# Reading an antibody interface on acylphosphatase

A tryptophan, one of an adjacent pair on a helix, is the landmark of this site on acylphosphatase from Gordonia sp. Our binder is an antibody Fv.

Target: MSATQQRLTAWVHGHVQGVGFRWWTRSRALELGLVGYAANQADGRVLVVAEGPRADLDQLVDWLRNGNTPGQVTLVVDDFSVARRDLQGFHER

Starting binder: VH: QVQLQQPGAELVKPGASVKLSCKASGYTIKDLAVNWVKQRPGQGLEWIGNIFPVISMTHYNEKFKNKATLTVDTSSSTAYMQLSSLTSDDSAVYYCANILSKRGYWGQGTLVTVSA VL: DIVMTQAAPSVPVTPGESVSISCRSSKSLQRRYAPANLYWFLQRPGQSPQLLIYRVSYRASGVPDRFSGSGSGTAFTLRISRVEAEDVGVYYCLQENKQPLTFGAGTKLELK

Predicted structure:
């Protein structure tokens, strides 16, 4: 059953750069069939953008907050919007 | 199409070690976590642990942390589990799986028989 | 460790009947922003396990709509409407809320 596509924008705070976090996030997103990317930010955060069914995006956010991530996540700030459908695959940036 | 290929059986002696293989096809093994699950004859399922290939991050069920060692060779698209100091309690089917994938890919299992 | 309990080791059924299989966790699997990480698998005789339901109620690809899942907190149910002969096998629940991942002991669906 197809579900409405949405766009997740998540800002991930903590010790999350240089520790394999973007790779881990990509791996989890691929398990969920999501498209998007995880990108290091100059201020030390990681930006996660993903598109797919809301239930799968919610699962990704839960893994970012509560999963056994590489490094240490201290806060996830997330936002949902209408899917733009301009993404392919899931990449590290 | 995704497949996880495991040898059907391994016959091993008590005290020895065995290295079980799990070859992925239809996807890049380095992209997904590989889980290992034990099932004794006529019994339920036990999670042994998993490995996240590229970052070499492993998680073990405490029960198996001194029994099992998980590795991945990304160049051959093959995950491995080594079982050490084998006893009859280790006789079981061992599955590799991407168990939390929405499609739920599981290997066919390897029957390990520990016999003198 | 979170213990998953399937109280019925087997459930006899006549083809065409509907049945429910229960799974309980020793700790709440309640999550603030998402369904519990609770999964159902079917292992048919001689086969590896096959995913049926993920995150309590979502059917995996290719799973017929006569399979449905429900529940929250510590109590979860897999319902099979209009059981067919091919549904025979052992049904396992699995939690992924907290490592180690733990399965229930299984419930065997048997034809009467």
């Amino acid at each position: 059953m197809s579900a409405t596509q949405q766009r997740l924008t998540a800002w991930v705070h903590g010790h999350v750069q240089g520790v394999g976090f973007r790779w881990w996030t990509r791996s989890r997103a691929l398990e969920l069939g999501l498209v998007g990317y995880a990108a290091n930010q100059a201020d030390g955060r990681v930006l996660v953008v993903a598109e797919g069914p809301r239930a799968d995006l919610d699962q990704l956010v839960d893994w970012l907050r509560n999963g056994n991530t590489p490094g240490q996540v201290t806060l996830v700030v997330d936002d949902f919007s209408v899917a733009r459908r301009d993404l392919q695959g899931f990449h590290e940036r | 199409q995704v497949q996880l290929q495991q040898p059907g059986a391994e016959l091993v002696k008590p005290g020895a070690s065995v290295k079980l293989s799990c070859k992925a096809s239809g996807y890049t093994i380095k992209d997904l976590a590989v889980n290992w699950v034990k099932q004794r004859p006529g019994q339920g399922l036990e999670w042994i642990g998993n490995i996240f290939p590229v970052i070499s991050m492993t998680h073990y069920n405490e029960k198996f942390k001194n029994k099992a060692t998980l590795t991945v060779d990304t160049s051959s698209s093959t995950a491995y589990m080594q079982l050490s100091s084998l006893t009859s309690d280790d006789s079981a089917v061992y599955y590799c799986a991407n168990i939390l994938s929405k499609r739920g890919y599981w290997g066919q299992g390897t029957l390990v028989t520990v016999s003198a | 460790d979170i213990v998953m309990t399937q109280a019925a080791p087997s459930v006899p059924v006549t083809p065409g009947e509907s049945v429910s299989i229960s799974c309980r966790s020793s700790k709440s699997l309640q999550r603030r922003y998402a369904p519990a990480n609770l999964y159902w698998f079917l292992q048919r005789p001689g086969q590896s396990p096959q995913l049926l339901i993920y995150r309590v109620s979502y059917r995996a690809s290719g799973v017929p709509d006569r399979f449905s899942g429900s529940g929250s907190g510590t109590a979860f149910t897999l319902r099979i409407s209009r059981v067919e002969a091919e549904d025979v096998g052992v049904y396992y629940c699995l939690q992924e809320n907290k490592q180690p991942l733990t399965f229930g002991a299984g419930t065997k669906l048997e034809l009467k």

Every structure here, and every gain, loss or tie, is a computational estimate rather than a measurement.

HC and LC mark the binder's heavy and light chains, each numbered sequentially; residues without a prefix are the target's. Each design is compared with the baseline, the best design so far.

## Methionine in place of HC Leu32, asparagine in place of LC Arg55, isoleucine in place of LC Tyr58

Might this design be a weaker binder?

Prediction: Yes, weaker.

In the baseline, HC Leu32 rests against Leu30 and Glu31, LC Arg55 hydrogen-bonds to Gln59 and the Ala55 backbone, and LC Tyr58 lies against Ala55. Asparagine may lack arginine's reach, but no reliable pose emerges to tell us.

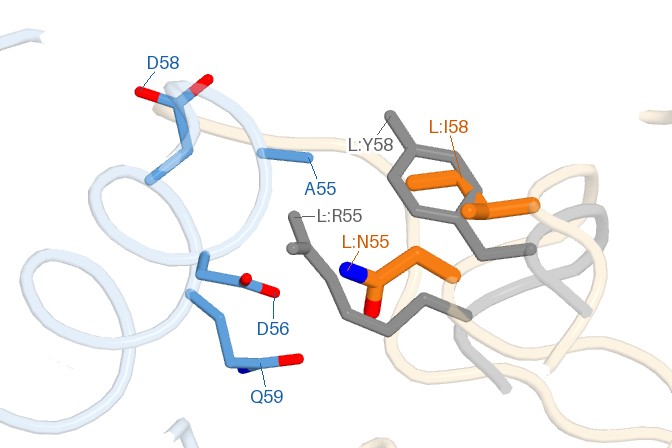
LC Asn55 and LC Ile58 near Ala55 and Gln59, with old side chains gray, new ones orange and the target's residues blue. Dashes in these pictures mark polar contacts in a single prediction; only those that persist from model to model count as bonds in the text.

## Tryptophan in place of HC Val54, asparagine in place of LC Tyr39

True or false: this design would outperform the baseline.

Prediction: False, it would fall far behind.

HC Val54, in CDR-H2, sits against Trp23, while LC Tyr39 grazes Gln59. A bulky indole could crowd Trp23, though the new complex is too uncertain to show a cause.

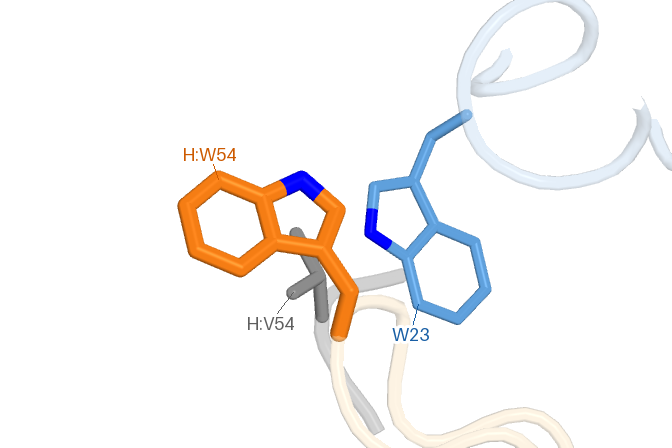
Tryptophan in place of HC Val54, beside Trp23.

## Histidine in place of both HC Leu32 and HC Lys102, lysine in place of LC Ala34

Do these replacements reduce affinity?

Prediction: Yes, sharply.

Mostly uncharged, histidine is a poor substitute for HC Lys102 in its salt bridge to Asp56, and it is more polar than HC Leu32. LC Ala34 only brushes Asp58. Without a trustworthy pose, we cannot assign blame.

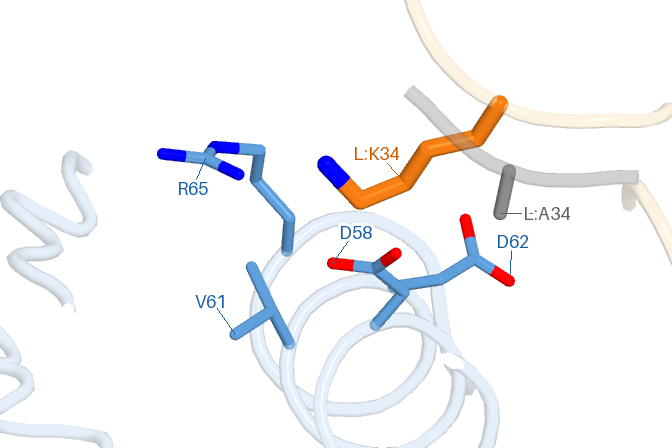
Lysine in place of LC Ala34, near Asp58, Asp62 and Arg65.

## Phenylalanine in place of HC Leu32, serine in place of HC Lys102, valine in place of LC Tyr33

Good or bad for binding?

Prediction: Neither, so the baseline stays.

HC Phe32 keeps the contacts with Leu30 and Glu31. HC Ser102 gives up the Asp56 salt bridge, and LC Val33 loses the contact with Arg65. Either those interactions matter little here or something offsets their loss.

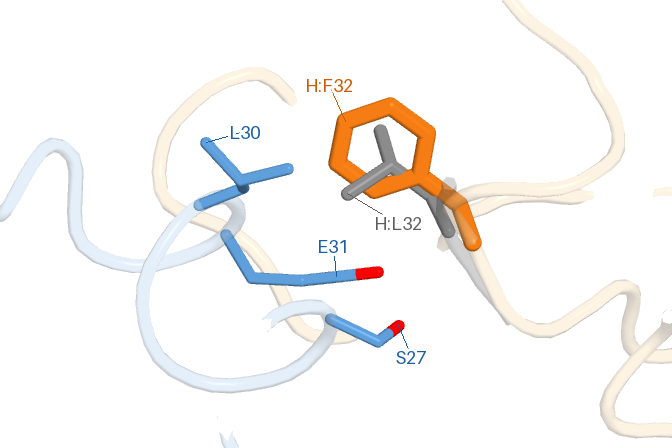
Phenylalanine in place of HC Leu32, beside Leu30 and Glu31.

## Phenylalanine in place of HC Met57, alanine in place of HC Ser101, serine in place of LC Tyr33

Would you expect a weaker binder from this set?

Prediction: Much stronger, in fact. All three replacements enter the baseline.

HC Met57 touches just Pro70, whereas phenylalanine spreads across Trp24, Asn68, Thr69 and Pro70. A flat ring plausibly suits this patch between helix and loop. In CDR-H3, HC Ala101 settles against Glu31 and Leu32, where serine only grazed Glu31. LC Ser33 lets go of Arg65. No single replacement can claim the gain.

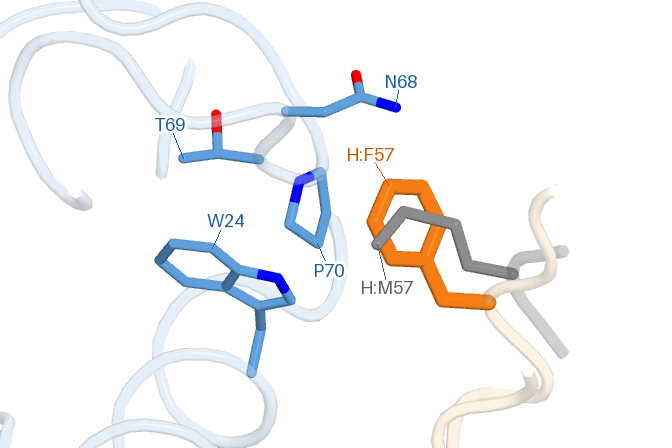
Phenylalanine in place of HC Met57, among Trp24, Asn68, Thr69 and Pro70.

## Tyrosine in place of HC Asp31, lysine in place of HC Arg103

True or false: this pair would beat the baseline.

Prediction: False, by a wide margin.

HC Tyr31 keeps the backbone hydrogen bond to Ser27 and reaches Trp23, but sacrifices the salt bridge to Arg26. HC Lys103 loses arginine's contact with Glu31. The added surface apparently cannot repay these losses.

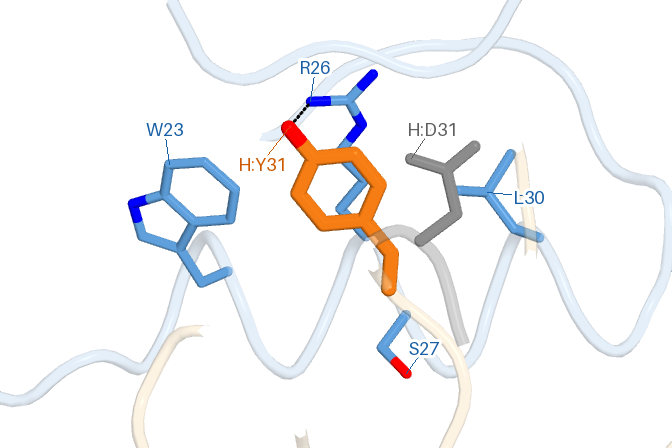
Tyrosine in place of HC Asp31, near Trp23, Arg26, Ser27 and Leu30.

## Serine in place of LC Pro35, tyrosine in place of LC Glu96

Does affinity drop?

Prediction: No, it rises, and both replacements carry forward.

In CDR-L3, LC Tyr96 trades a salt bridge with Arg28 for a hydrogen bond, and lies against Arg28 and Trp63. LC Ser35 skims Gln59, as proline did, but may loosen CDR-L1. Elsewhere, LC Ala34 meets Asp62 and HC Lys102 gains a backbone hydrogen bond with Glu31.

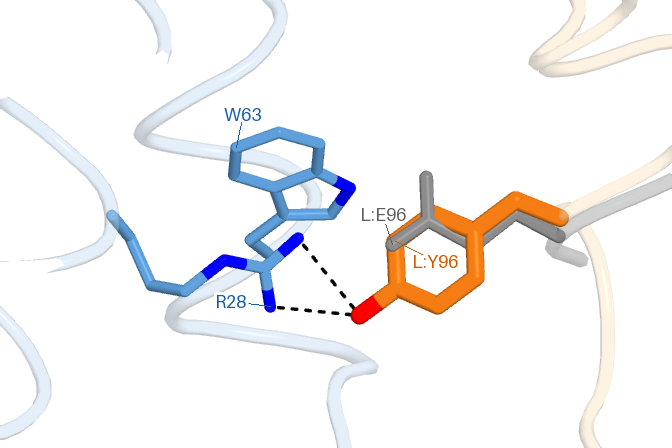
Tyrosine in place of LC Glu96, beside Arg28 and Trp63.

## Leucine in place of HC Ala101, glutamate in place of LC Tyr96

Is this good or bad for binding?

Prediction: Bad.

LC Glu96 regains the Arg28 salt bridge but loses the ring's packing. HC Leu101 fails to hold alanine's contact with Glu31, and the neighboring HC Lys102 loses its backbone bond there. Leucine may be too large for this spot.

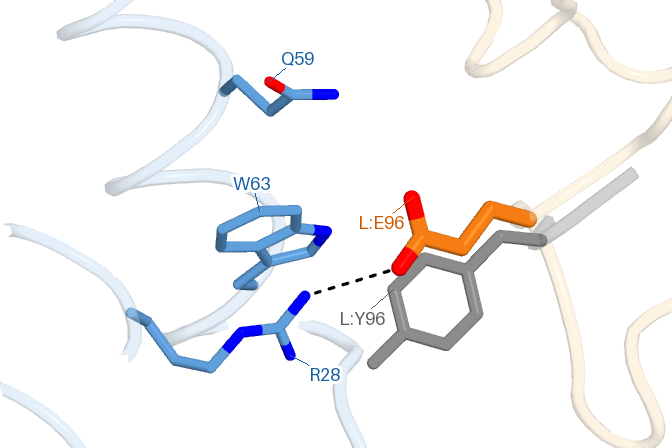
Glutamate in place of LC Tyr96, near Arg28 and Trp63.

## Aspartate in place of HC Thr28, serine in place of LC Asn37, glutamate in place of LC Tyr96

Might these replacements weaken the binder?

Prediction: No, it is about equivalent, and the baseline stands.

HC Asp28 loses threonine's contact with Leu30, and LC Ser37 remains as marginal as asparagine near Gln59 and Trp63. LC Glu96 again pairs with Arg28. The tie suggests that leucine was the likelier liability in the previous design.

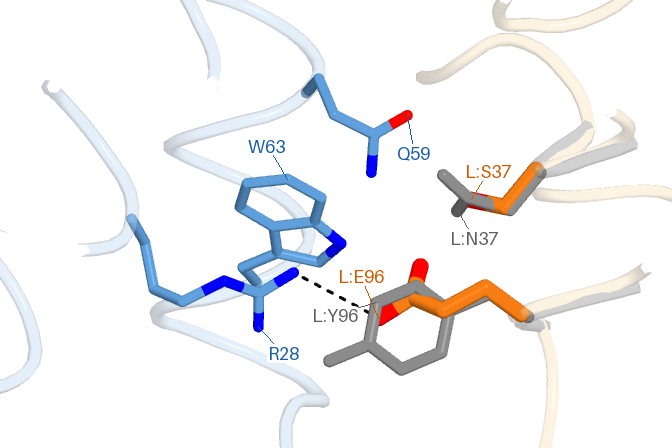
LC Glu96 and LC Ser37, near Arg28, Gln59 and Trp63.

## Valine in place of HC Leu32, glycine in place of LC Ser33

True or false: this design would bind better than the baseline.

Prediction: False, it would do far worse.

HC Val32 touches Glu31 but no longer reaches Leu30, as leucine and phenylalanine do. LC Gly33 still grazes Asp58 and may make its loop too flexible. HC Lys102 loses its backbone bond to Glu31, and new contacts elsewhere do not appear to compensate.

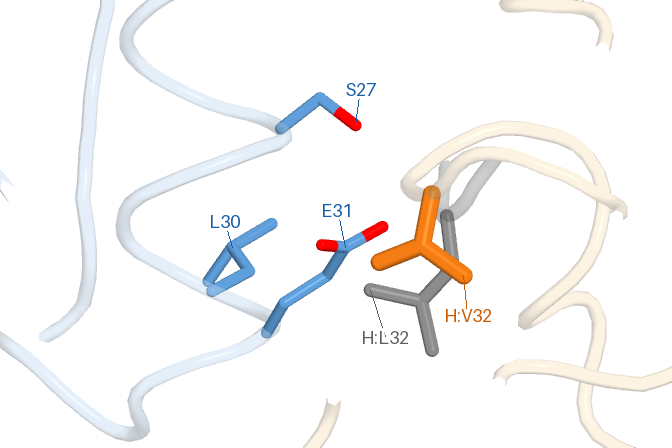
Valine in place of HC Leu32, near Leu30 and Glu31.

## Glutamine in place of HC Phe57, serine in place of HC Ala101

Does this pair lower affinity?

Prediction: Yes, greatly.

Polar HC Gln57 leaves Trp24, Thr69 and Pro70, keeping only a glancing contact with Asn68. HC Ser101 loosens the contact with Glu31. Since LC Ser33 is still present, these two HC positions probably mattered to the earlier gain.

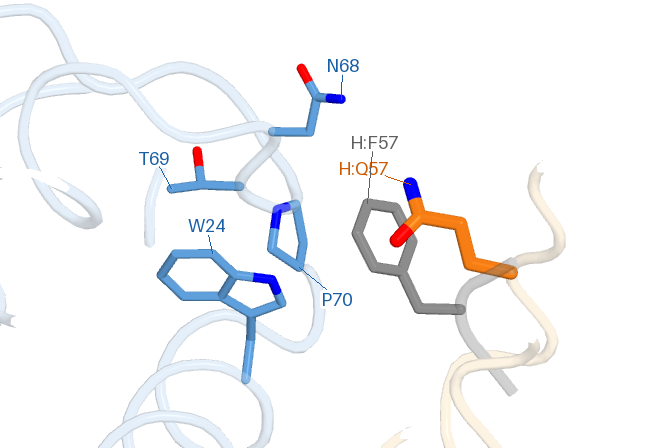
Glutamine in place of HC Phe57, near Trp24, Asn68, Thr69 and Pro70.

## Histidine in place of HC Leu100, tyrosine in place of LC Ser35, serine in place of LC Asn37

Good for binding, or bad?

Prediction: Very bad.

HC His100 presses closer to Glu31 than leucine does, and LC Ser37 hydrogen-bonds to Gln59, while LC Tyr35 finds no steady partner. However, HC Ala101 leaves Glu31, and HC Lys102 loses its hydrogen bonds to the Glu31 and Leu32 backbone. A displaced CDR-H3 may outweigh the local gains.

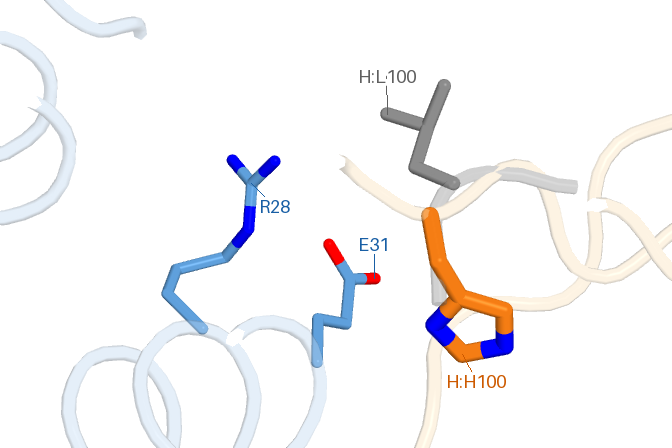
Histidine in place of HC Leu100, near Arg28 and Glu31.

## Tryptophan in place of HC Ile55, phenylalanine in place of LC Tyr58

Would you expect these aromatics to make a weaker binder?

Prediction: Yes, far weaker.

HC Ile55 fits against Gly20, Trp23 and Trp24. Tryptophan reaches Val19 but abandons Trp24, and HC Phe57 loses Trp24 and Asn68. The extra bulk seems to disturb its neighbors, even as LC Phe58 moves closer to Ala55.

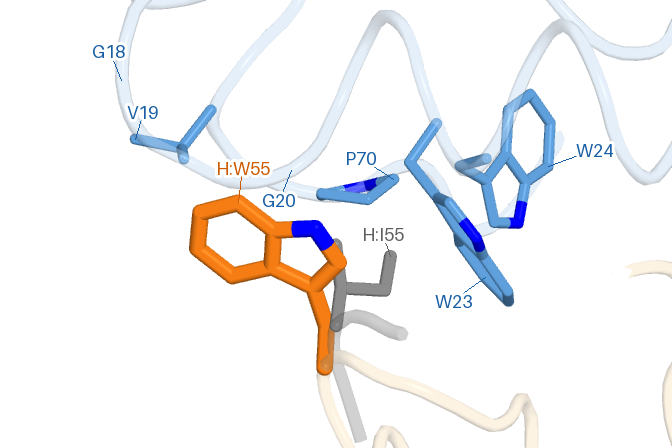
Tryptophan in place of HC Ile55, near Val19, Gly20, Trp23 and Trp24.

## Aspartate in place of HC Thr28, alanine in place of HC Val54, glutamate in place of LC Tyr96

True or false: this combination would surpass the baseline.

Prediction: True, and it becomes the baseline.

HC Ala54 keeps the Trp23 contact with less bulk, while HC Asp28 leaves Leu30. LC Glu96 both pairs with Arg28 and hydrogen-bonds to Trp63. The same aspartate and glutamate only tied when combined with LC Ser37, which points toward alanine without isolating it.

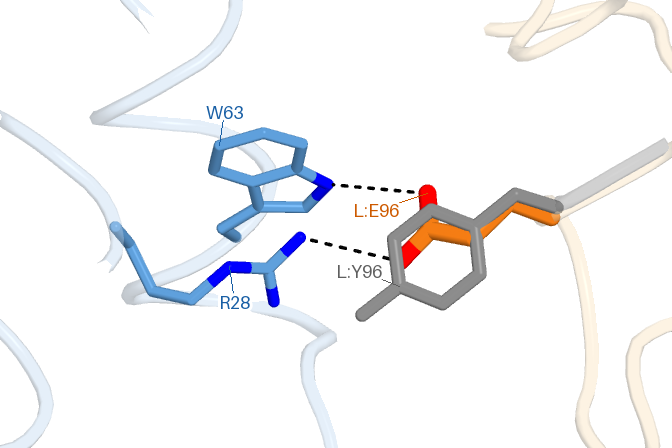
Glutamate in place of LC Tyr96, beside Arg28 and Trp63.

## Serine in place of HC Asp31, asparagine in place of HC Phe57, lysine in place of LC Arg55

Is affinity reduced?

Prediction: Yes, severely.

Serine cannot form the Arg26 salt bridge, and asparagine lacks the ring that covers Trp24 and Pro70. Lysine keeps the charge with which LC Arg55 engages Asp56, but has a different shape. No dependable pose emerges, so these explanations remain inferences.

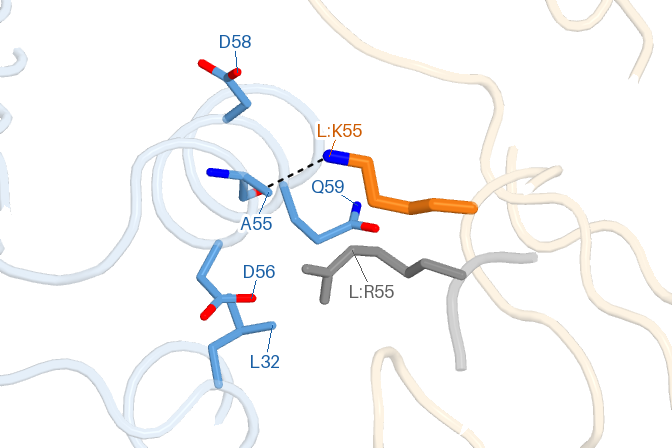
Lysine in place of LC Arg55, near Ala55, Asp56 and Gln59.

## The resulting design

The best design carries HC Asp28, HC Ala54, HC Phe57, HC Ala101, LC Ser33 and LC Ser35, with LC Glu96 restored. It is predicted to bind far better than the start, through a confidently modelled interface.

Final binder: VH: QVQLQQPGAELVKPGASVKLSCKASGYDIKDLAVNWVKQRPGQGLEWIGNIFPAISFTHYNEKFKNKATLTVDTSSSTAYMQLSSLTSDDSAVYYCANILAKRGYWGQGTLVTVSA VL: DIVMTQAAPSVPVTPGESVSISCRSSKSLQRRSASANLYWFLQRPGQSPQLLIYRVSYRASGVPDRFSGSGSGTAFTLRISRVEAEDVGVYYCLQENKQPLTFGAGTKLELK

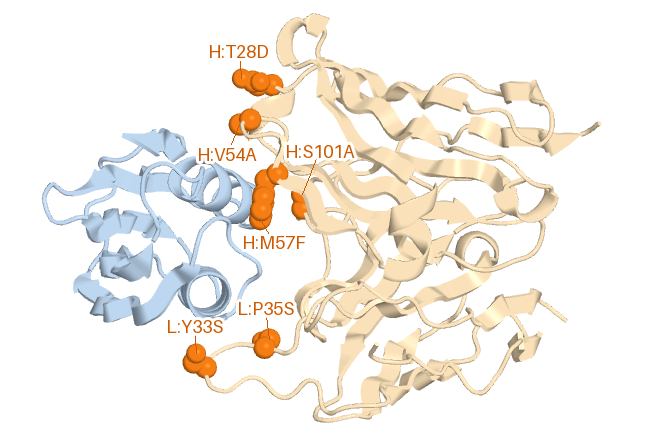
The final complex, target pale blue and binder pale orange, with side chains that differ from the start as orange spheres.

## What does this target want?

The predictions favor a fitted hydrophobic CDR-H2 over Trp23, Trp24 and Pro70: a small residue at HC 54, isoleucine at HC 55, and phenylalanine at HC 52 and HC 57. Along the same target helix, they favor leucine or phenylalanine at HC 32 to reach Leu30, and alanine at HC 101 against Glu31.

Charges complete the modelled interface. HC Asp31 meets Arg26, LC Arg31 meets Asp62, and LC Arg55 and HC Lys102 meet Asp56, although one design loses that lysine and still ties. At LC 96, either glutamate or tyrosine can engage Arg28 and Trp63.

Because replacements always come in groups, the warnings are tentative. The predictions discourage tryptophan at HC 54 or HC 55, polar side chains at HC 57, removing the acid at HC 31, and changes that pull CDR-H3 away from Glu31.